# A minibinder at the surface of a Penicillium DUF7907 protein

The target was a DUF7907 domain-containing protein from Penicillium, possibly just one domain of it: MKLLASLALLAASTLATPVAPRAPTKEFKLKTTDSTISEFNNLYLYSYHTGAGLSDGVFSSNATAAPKFSLNGTTAYADLGTSFLWGVEVNGDTNYAAWEPVTINAGQGEAEFAIQDGNFVYSEEQGFAGWLVCPWYHNAPQLFALIKYYDPVIPSSCSKVTLKAVY

The starting design was a 68-residue minibinder: MPKTKEQLEELLSYYLEAKEEYENAPDEPTDNPNRLPGESEKQFLKRHVEKFGEYLKQAIKEYEEANQ

The predicted pose of the binder on its target:
Amino acid sequence: MKLLASLALLAASTLATPVAPRAPTKEFKLKTTDSTISEFNNLYLYSYHTGAGLSDGVFSSNATAAPKFSLNGTTAYADLGTSFLWGVEVNGDTNYAAWEPVTINAGQGEAEFAIQDGNFVYSEEQGFAGWLVCPWYHNAPQLFALIKYYDPVIPSSCSKVTLKAVY
Amino acid sequence: MPKTKEQLEELLSYYLEAKEEYENAPDEPTDNPNRLPGESEKQFLKRHVEKFGEYLKQAIKEYEEANQ
């Protein structure tokens, strides 16, 4: 969408007005609940570095060291201690399309998230069927989004979880 | 808010490291779940570097506009 003419007009109107301080961003940790596999409860979402500006969402029981997340509209970010944004994403149409991996990568996020009844949720065109935790790479349980369109089958080594926002 | 010069330097250093990783990556198919079907590690890193490059360009643009 190209709205450059509209932005020019808005820029002219904003030159005379001081910018008020922004309200503080609410930050939270993301904790697993409601797993039928007891080891997958009370784990916190972490970023596992896989390259410069690249990471996978994994879980650890260490509440204190867990990174904080925030929402800006529907876009979610992790505070990983850098001066730039790390957007949470659900990658579509990958090799395992029914279970799309969750990444936390440098840049603005594009995936649509929300907190609903204290729980972190995802939405997208093909439908969200819940969060999945699996033993995977990285010597840690890893986070996936279940994509409803593909009617995902959950292996016995994995469990659906709820991701509770902990303030 | 626009980034400071020091913040842009940090972002640039990450971009340059990502570019080096791309240049050195194998160009063979992978079964990594975070890749598109048939995508090599090098092809994945190319798209990452392109996306990261756009993020860096936008951050530089905002800095320049704020300092005019």

The binder had two helices joined by a long loop. Helix 1 lay along target Thr82, Ser83, Phe84 and Trp86 and reached Ala52. The loop met target Tyr96, Pro101, Trp136 and Tyr137, while helix 2 faced Leu54, Glu89 and Ala106.

All structures and outcomes here were computed, and no affinity was measured. Each step made one or two replacements in the parent sequence, the best design up to that point, and was judged against it.

## The binder's connecting loop

Step 1 made the replacement P29E, and predicted affinity rose. Neither proline nor glutamate at this loop position kept a steady contact with the target. Elsewhere, binder Pro33 gained contact with target Pro101, and binder Pro37 with target Thr94. Removing proline's backbone constraint may have let the loop settle more closely. The variant became the parent sequence.

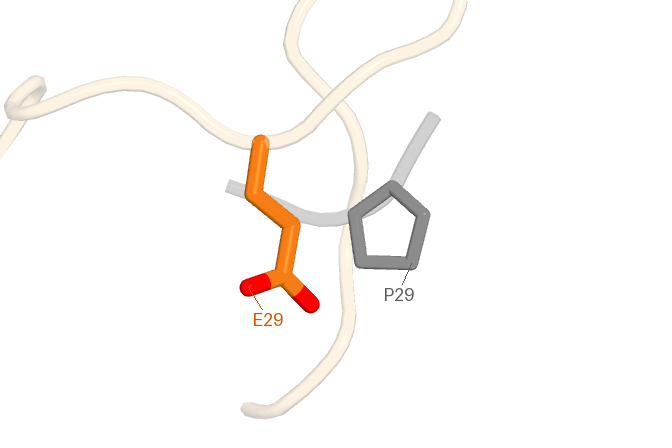
P29E is shown with the old side chain gray and the new one orange; target residues, blue in these close-ups, are too distant to be drawn. Only one of the repeated predictions is pictured each time, with dashes for its possible hydrogen bonds; the text goes by what most predictions agree on, which may be fewer bonds.

Step 2 combined Q7E and D31P, leaving predicted affinity essentially unchanged. Glu7 in helix 1 rested against target Ser83 as glutamine had, and Pro31 in the loop took over aspartate's contact with target Tyr137. Neither contact appeared to depend on charge. The parent sequence stayed.

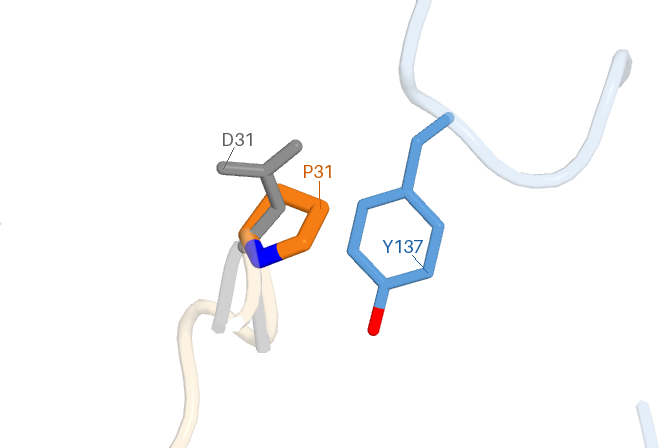
D31P is shown beside target Tyr137.

With N34D and V49F in step 3, predicted affinity fell sharply. In the parent sequence, loop residue Asn34 hydrogen-bonded to target Asp56 and touched Pro101, while Val49 in helix 2 had no lasting target contact. The variant could not be placed reliably. Aspartate would bring a negative charge toward Asp56, but the bulky phenylalanine could also have disturbed the binder.

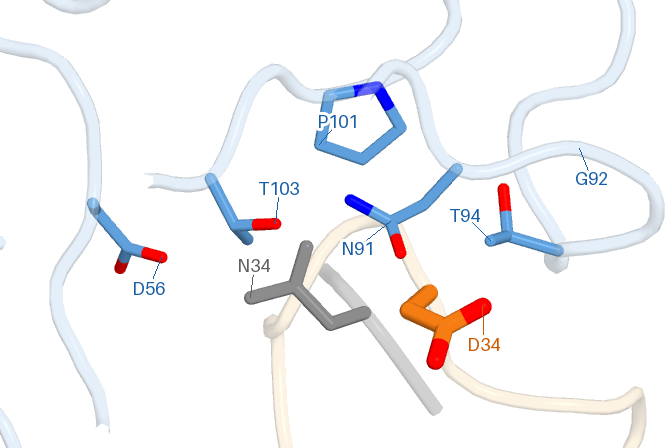
N34D is overlaid on the parent pose, near target Asp56, Pro101 and Thr103.

Step 4, D31S with L36V, was expected to hurt. Ser31 lost the contact with target Tyr137, and Val36 only grazed target Asp93 and Thr94, whereas leucine had rested on Asp93. Both smaller side chains seemed to lack reach, and a new contact between binder Leu12 and target Leu3 did not compensate.

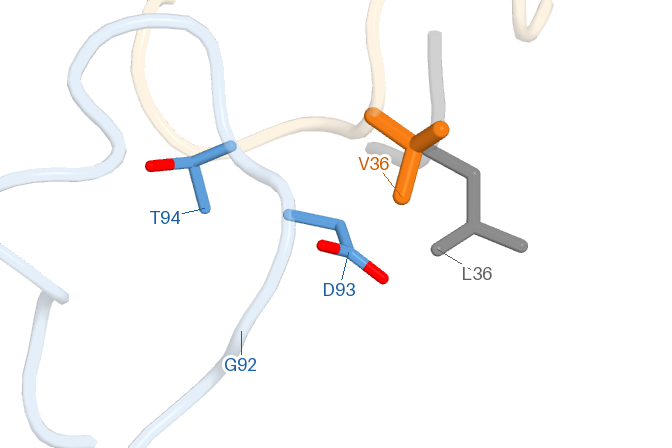
L36V is shown near target Gly92, Asp93 and Thr94, with the old binder overlaid on the new pose.

## Around target Ser83 and Asp56

Predicted affinity was much lower after step 5, which paired Q7H with F52V. His7 hydrogen-bonded to the backbone of target Ser83 and touched Phe84, but Val52 in helix 2 lost phenylalanine's contact with target Ala106. The binder shifted: its Tyr14 left target Thr82 for Ala52 and Gly53, and its Lys3 left target Phe84. Losing the large ring may have unseated the helices, though the replacements were not separated.

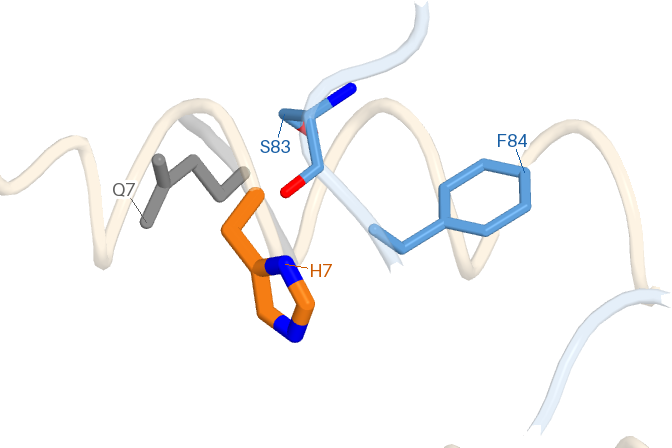
Q7H is shown beside target Ser83 and Phe84.

Step 6 brought N34D together with E64K, and predicted affinity decreased greatly. No dependable pose emerged. Binder Glu64 in helix 2 had made no steady target contact, whereas Asn34 had bonded to target Asp56. Sharing N34D with step 3 cast suspicion on the aspartate without isolating it.

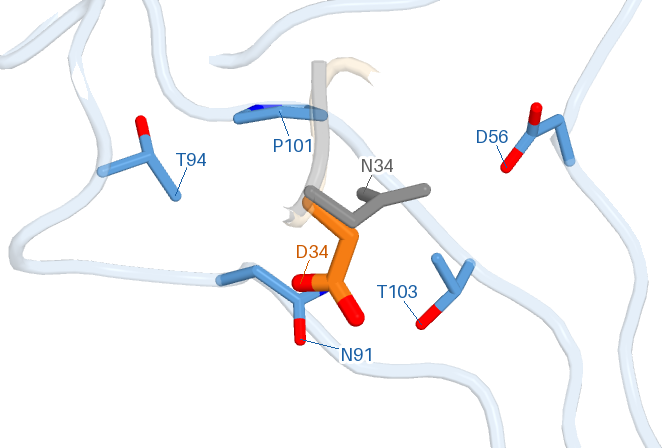
N34D is superimposed on the parent pose among target Asp56, Asn91 and Pro101.

E10W, alone in step 7, was expected to hurt badly. Binder Glu10 in helix 1 had lain against target Thr82 and Phe84 and hydrogen-bonded to both the backbone and side chain of Ser83. With tryptophan, the complex could not be modelled convincingly. A large indole probably could not replace a carboxylate accepting hydrogen bonds from this loop.

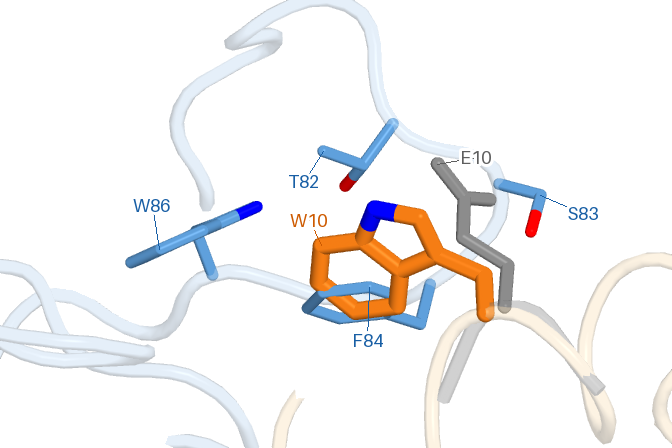
E10W is overlaid on the parent pose beside target Thr82, Ser83, Phe84 and Trp86.

## The edges of the interface

Step 8 introduced M1R and R35Q, and predicted affinity held about level. Binder Met1 had no steady partner, and arginine there merely brushed target Val19. In the loop, Gln35 skimmed target Thr94 and Asn95 just as arginine had. Such marginal contacts apparently mattered little, and neither replacement was kept.

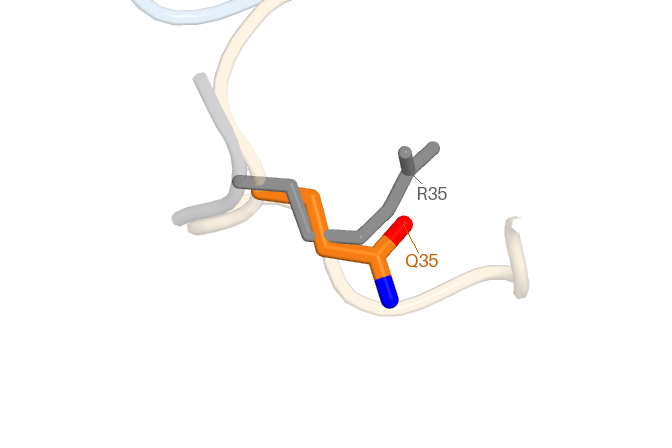
R35Q is shown with the old binder overlaid on the new pose and no target residue near enough to draw.

In step 9, Y15F and E17Q in helix 1 increased predicted affinity. Tyr15 had lacked a steady contact, but Phe15 lay against target Met1 and Leu3, a greasy surface that plausibly suited a ring without a hydroxyl. Gln17 touched target Ala52 more lightly than glutamate had, while binder Tyr14 and Glu21 gained packing there. Binder Gln7 also gained a hydrogen bond to the target's Ser83 backbone, although binder Lys3 and Tyr55 lost target Phe84, and Tyr55 lost its bond to the target's Leu85 backbone. Neither replacement could be credited alone, and both entered the parent sequence.

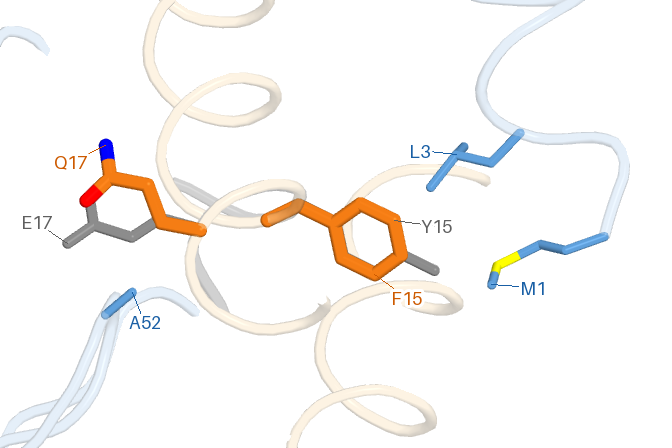
Y15F and E17Q are shown with target Met1, Leu3 and Ala52, the old binder overlaid on the new pose.

F15H and G53I followed in step 10, with a steep fall in predicted affinity. The variant had no trustworthy placement. Histidine put a polar ring where Phe15 had met target Met1 and Leu3, and isoleucine added bulk in helix 2 where Gly53 had just grazed target Leu3. Either poorer hydrophobic contact or crowding could have been responsible.

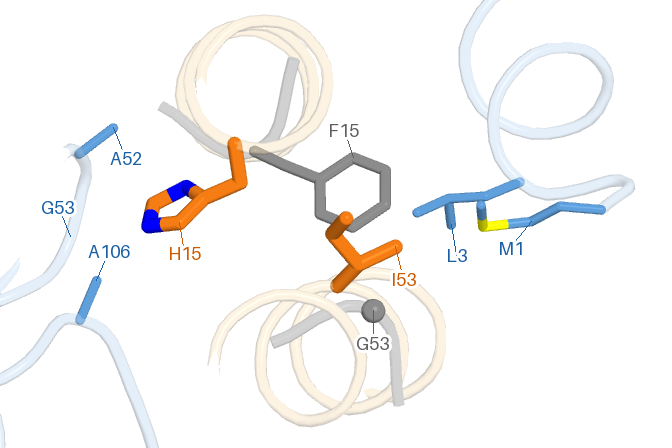
F15H and G53I are superimposed on the parent pose near target Met1, Leu3 and Ala106.

## The loop and helix 2

Step 11 tried L36R, which made no real difference to predicted affinity. Arg36 lay against target Asp93 as leucine had, with no salt bridge seen. The pose moved, and binder Asn34 gained a hydrogen bond to target Asn91. Considered with step 4, this suggested that reach mattered more than charge here. The parent sequence kept leucine.

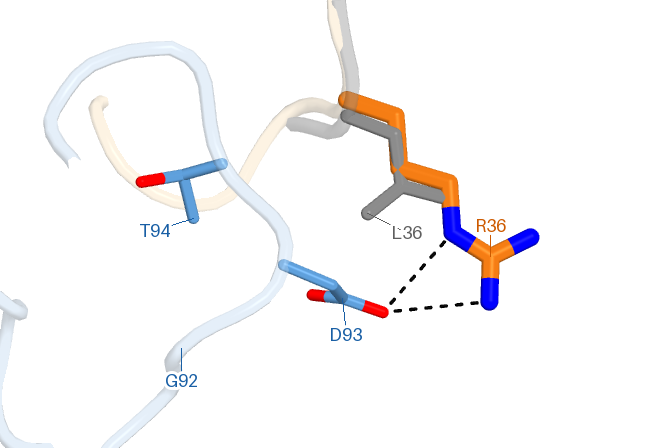
L36R is shown beside target Gly92, Asp93 and Thr94.

Predicted affinity decreased with P33K in step 12. Binder Pro33 had nestled among target Tyr96, Pro101, Trp136 and Tyr137, but lysine retained only Tyr137. As the pose shifted, binder Asn34 lost target Pro101 and binder Tyr14 lost target Ala52, although binder Asp31 gained a backbone hydrogen bond to Tyr137. Proline's compact ring probably suited this aromatic pocket better than a flexible, charged chain.

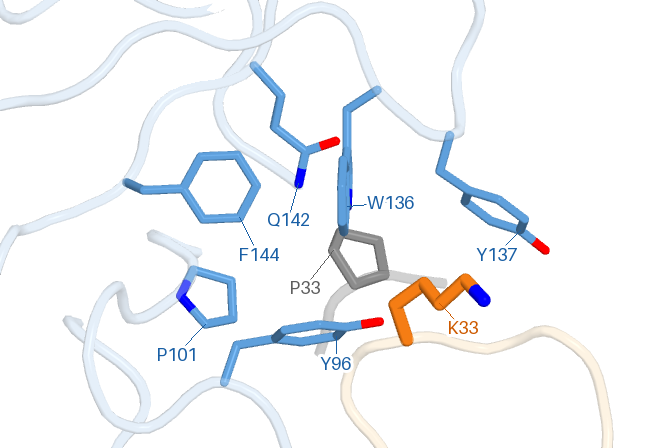
P33K is shown among target Tyr96, Pro101, Trp136 and Tyr137.

Step 13, L56P, gave a far lower predicted affinity. Binder Leu56 had only lightly touched target Leu3 and Leu7, so lost contact hardly explained why no reliable pose was found. More likely, proline disrupted helix 2, since it cannot donate the backbone hydrogen bond a helix needs.

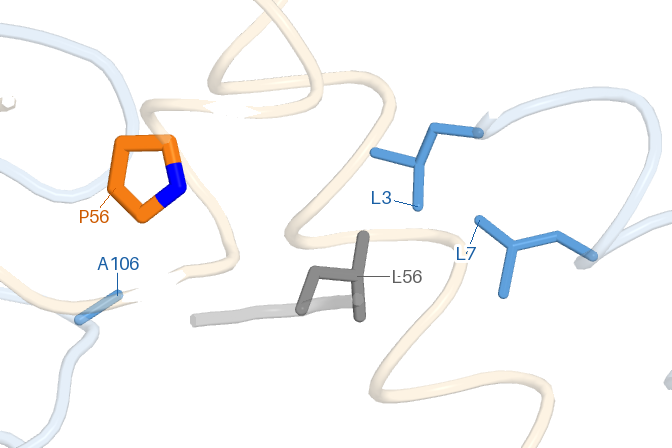
L56P is overlaid on the parent pose near target Leu3, Leu7 and Ala106.

Step 14 tested N34D by itself, and predicted affinity fell. Asp34 still touched target Pro101 and also met Thr103, but the hydrogen bond to target Asp56 gave way to a close approach of like charges. Asparagine's amide can donate to a carboxylate, which charged aspartate cannot. The loss was milder than in steps 3 and 6, where the accompanying replacements or the earlier parent sequence may have contributed.

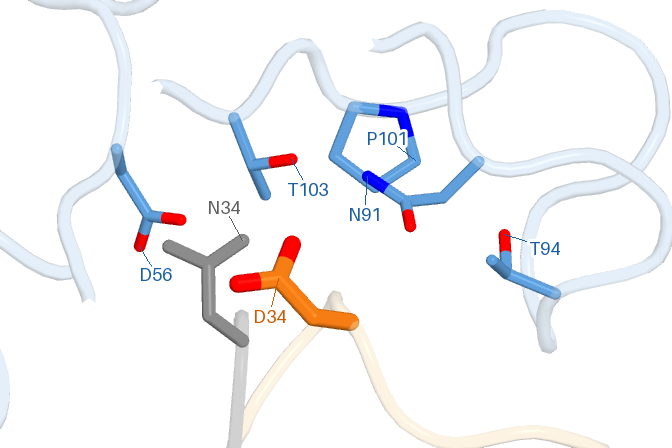
N34D is shown with target Asp56, Pro101 and Thr103.

## Polar and aromatic contacts across the site

After E10N in step 15, predicted affinity was much lower. Asn10 gave up glutamate's contacts with target Thr82, Ser83 and Phe84 and hydrogen-bonded to target Glu39 instead. The binder moved, its Gln7 losing the bond to Ser83 and its Tyr14 losing target Ala52 and Thr82. As with tryptophan, the missing carboxylate seemed the likely cause, so simply being polar was not enough.

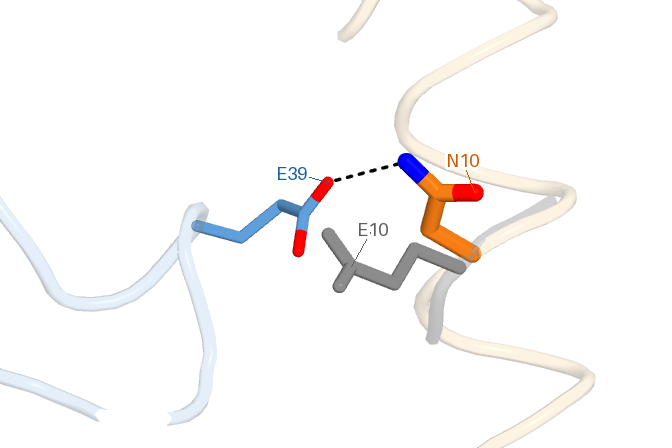
E10N is shown beside target Glu39, with the old binder overlaid on the new pose.

The pairing of K51Q and L56R in step 16 was expected to hurt severely. No credible complex was obtained. In helix 2, glutamine removed the charge behind Lys51's salt bridge to target Glu89, while arginine put a charge near hydrophobic target Leu3 and Leu7. Both were plausible costs, and their shares remained unknown.

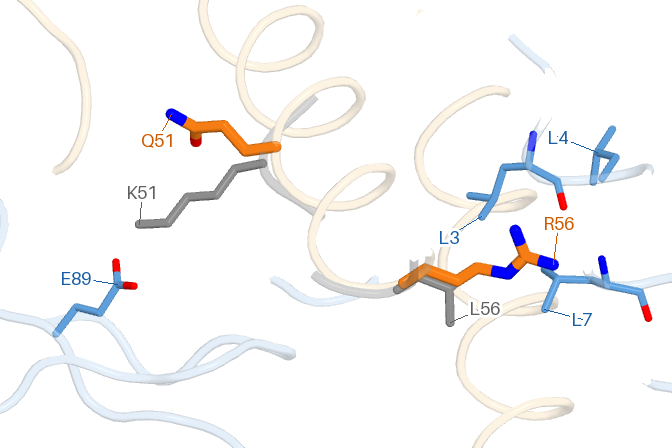
K51Q and L56R are superimposed on the parent pose near target Glu89, Leu3, Leu4 and Leu7.

Step 17 joined N34T with F52V, and predicted affinity decreased. Thr34 touched target Pro101 and Thr103 but made no bond to Asp56, and Val52 scarcely reached target Ala106. In the shifted pose, binder Lys3, Asn32 and Pro33 gained target Phe84, Tyr137 and Phe144, respectively, while binder Gln7 lost its bond to target Ser83 and binder Tyr55 left target Gln108. Each replacement echoed an earlier loss of contact, but neither was isolated.

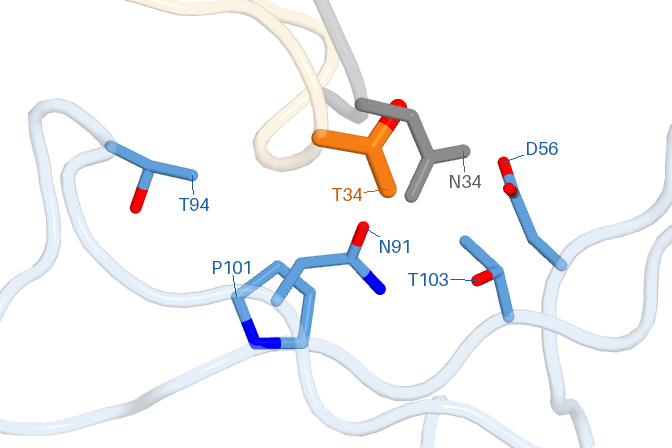
N34T is shown near target Asp56, Pro101 and Thr103.

Predicted affinity fell a long way in step 18, which carried Y14H and K51E. The variant could not be positioned with confidence. Binder Tyr14 had spanned target Ala52, Thr82, Phe84 and Trp86, a surface the smaller, more polar histidine would probably cover poorly. Glu51 would also face target Glu89 with a like charge, so either replacement could have done the damage.

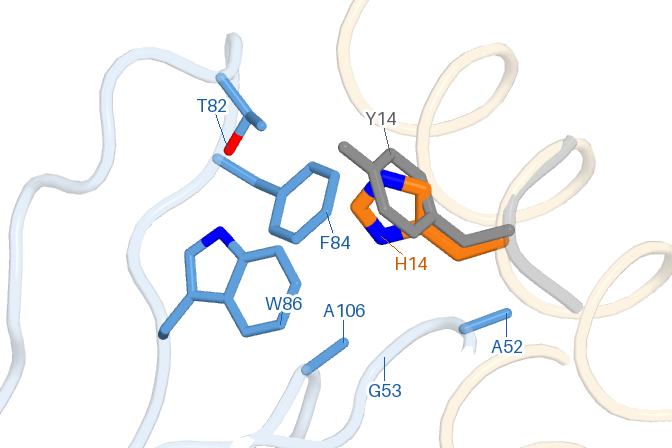
Y14H is overlaid on the parent pose among target Ala52, Thr82, Phe84 and Trp86.

Step 19 combined E10H and N32W, and predicted affinity was far lower. Again the pose was unresolved. Histidine removed the glutamate that bonded to target Ser83, while tryptophan enlarged a loop residue that had only brushed target Tyr137. The result fitted steps 7 and 15, although Trp32 may have contributed.

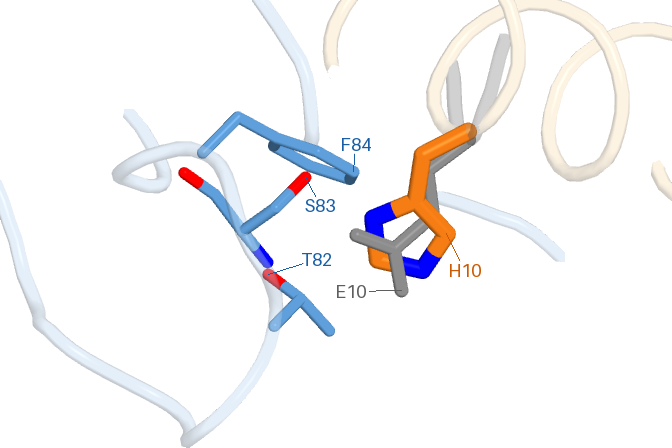
E10H is superimposed on the parent pose beside target Thr82, Ser83 and Phe84.

## The whole interface

The best design was the parent sequence from step 9, carrying P29E, Y15F and E17Q: MPKTKEQLEELLSYFLQAKEEYENAPDEETDNPNRLPGESEKQFLKRHVEKFGEYLKQAIKEYEEANQ

Its predicted affinity was much higher than the starting design's, and its interface was modelled with confidence. It also engaged the target's N-terminal helix, with binder Leu12, Phe15, Leu16, Ile60 and Tyr63 meeting a surface formed by target Leu3, Leu4, Leu7 and Leu10.

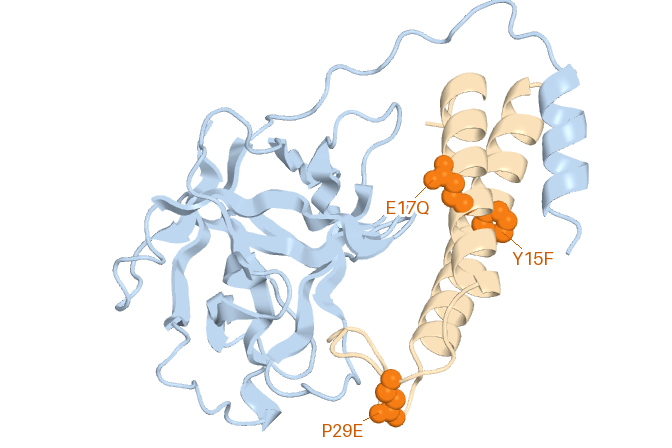
The final complex is shown with the target pale blue, the binder pale orange and the side chains that differ from the start as orange spheres.

Single replacements gave the clearest evidence of what this target wanted. The predictions favored glutamate at binder position 10 to hydrogen-bond with target Ser83, proline at 33 in the pocket by target Trp136, and asparagine at 34 to donate to target Asp56. Glutamate was preferred to proline at 29, apparently indirectly.

Less certainly, because the evidence came from paired replacements, the predictions favored large aromatic side chains at binder positions 14, 15 and 52, against target Phe84 and Trp86, Met1 and Leu3, and Ala106, respectively. They also favored a positive charge at 51, opposite target Glu89, and enough length at 36 to reach target Asp93. The changes to avoid were removing the carboxylate at binder position 10, placing acids beside target Asp56 or Glu89, bringing polar or charged groups to the target's N-terminal leucines, and putting proline inside helix 2.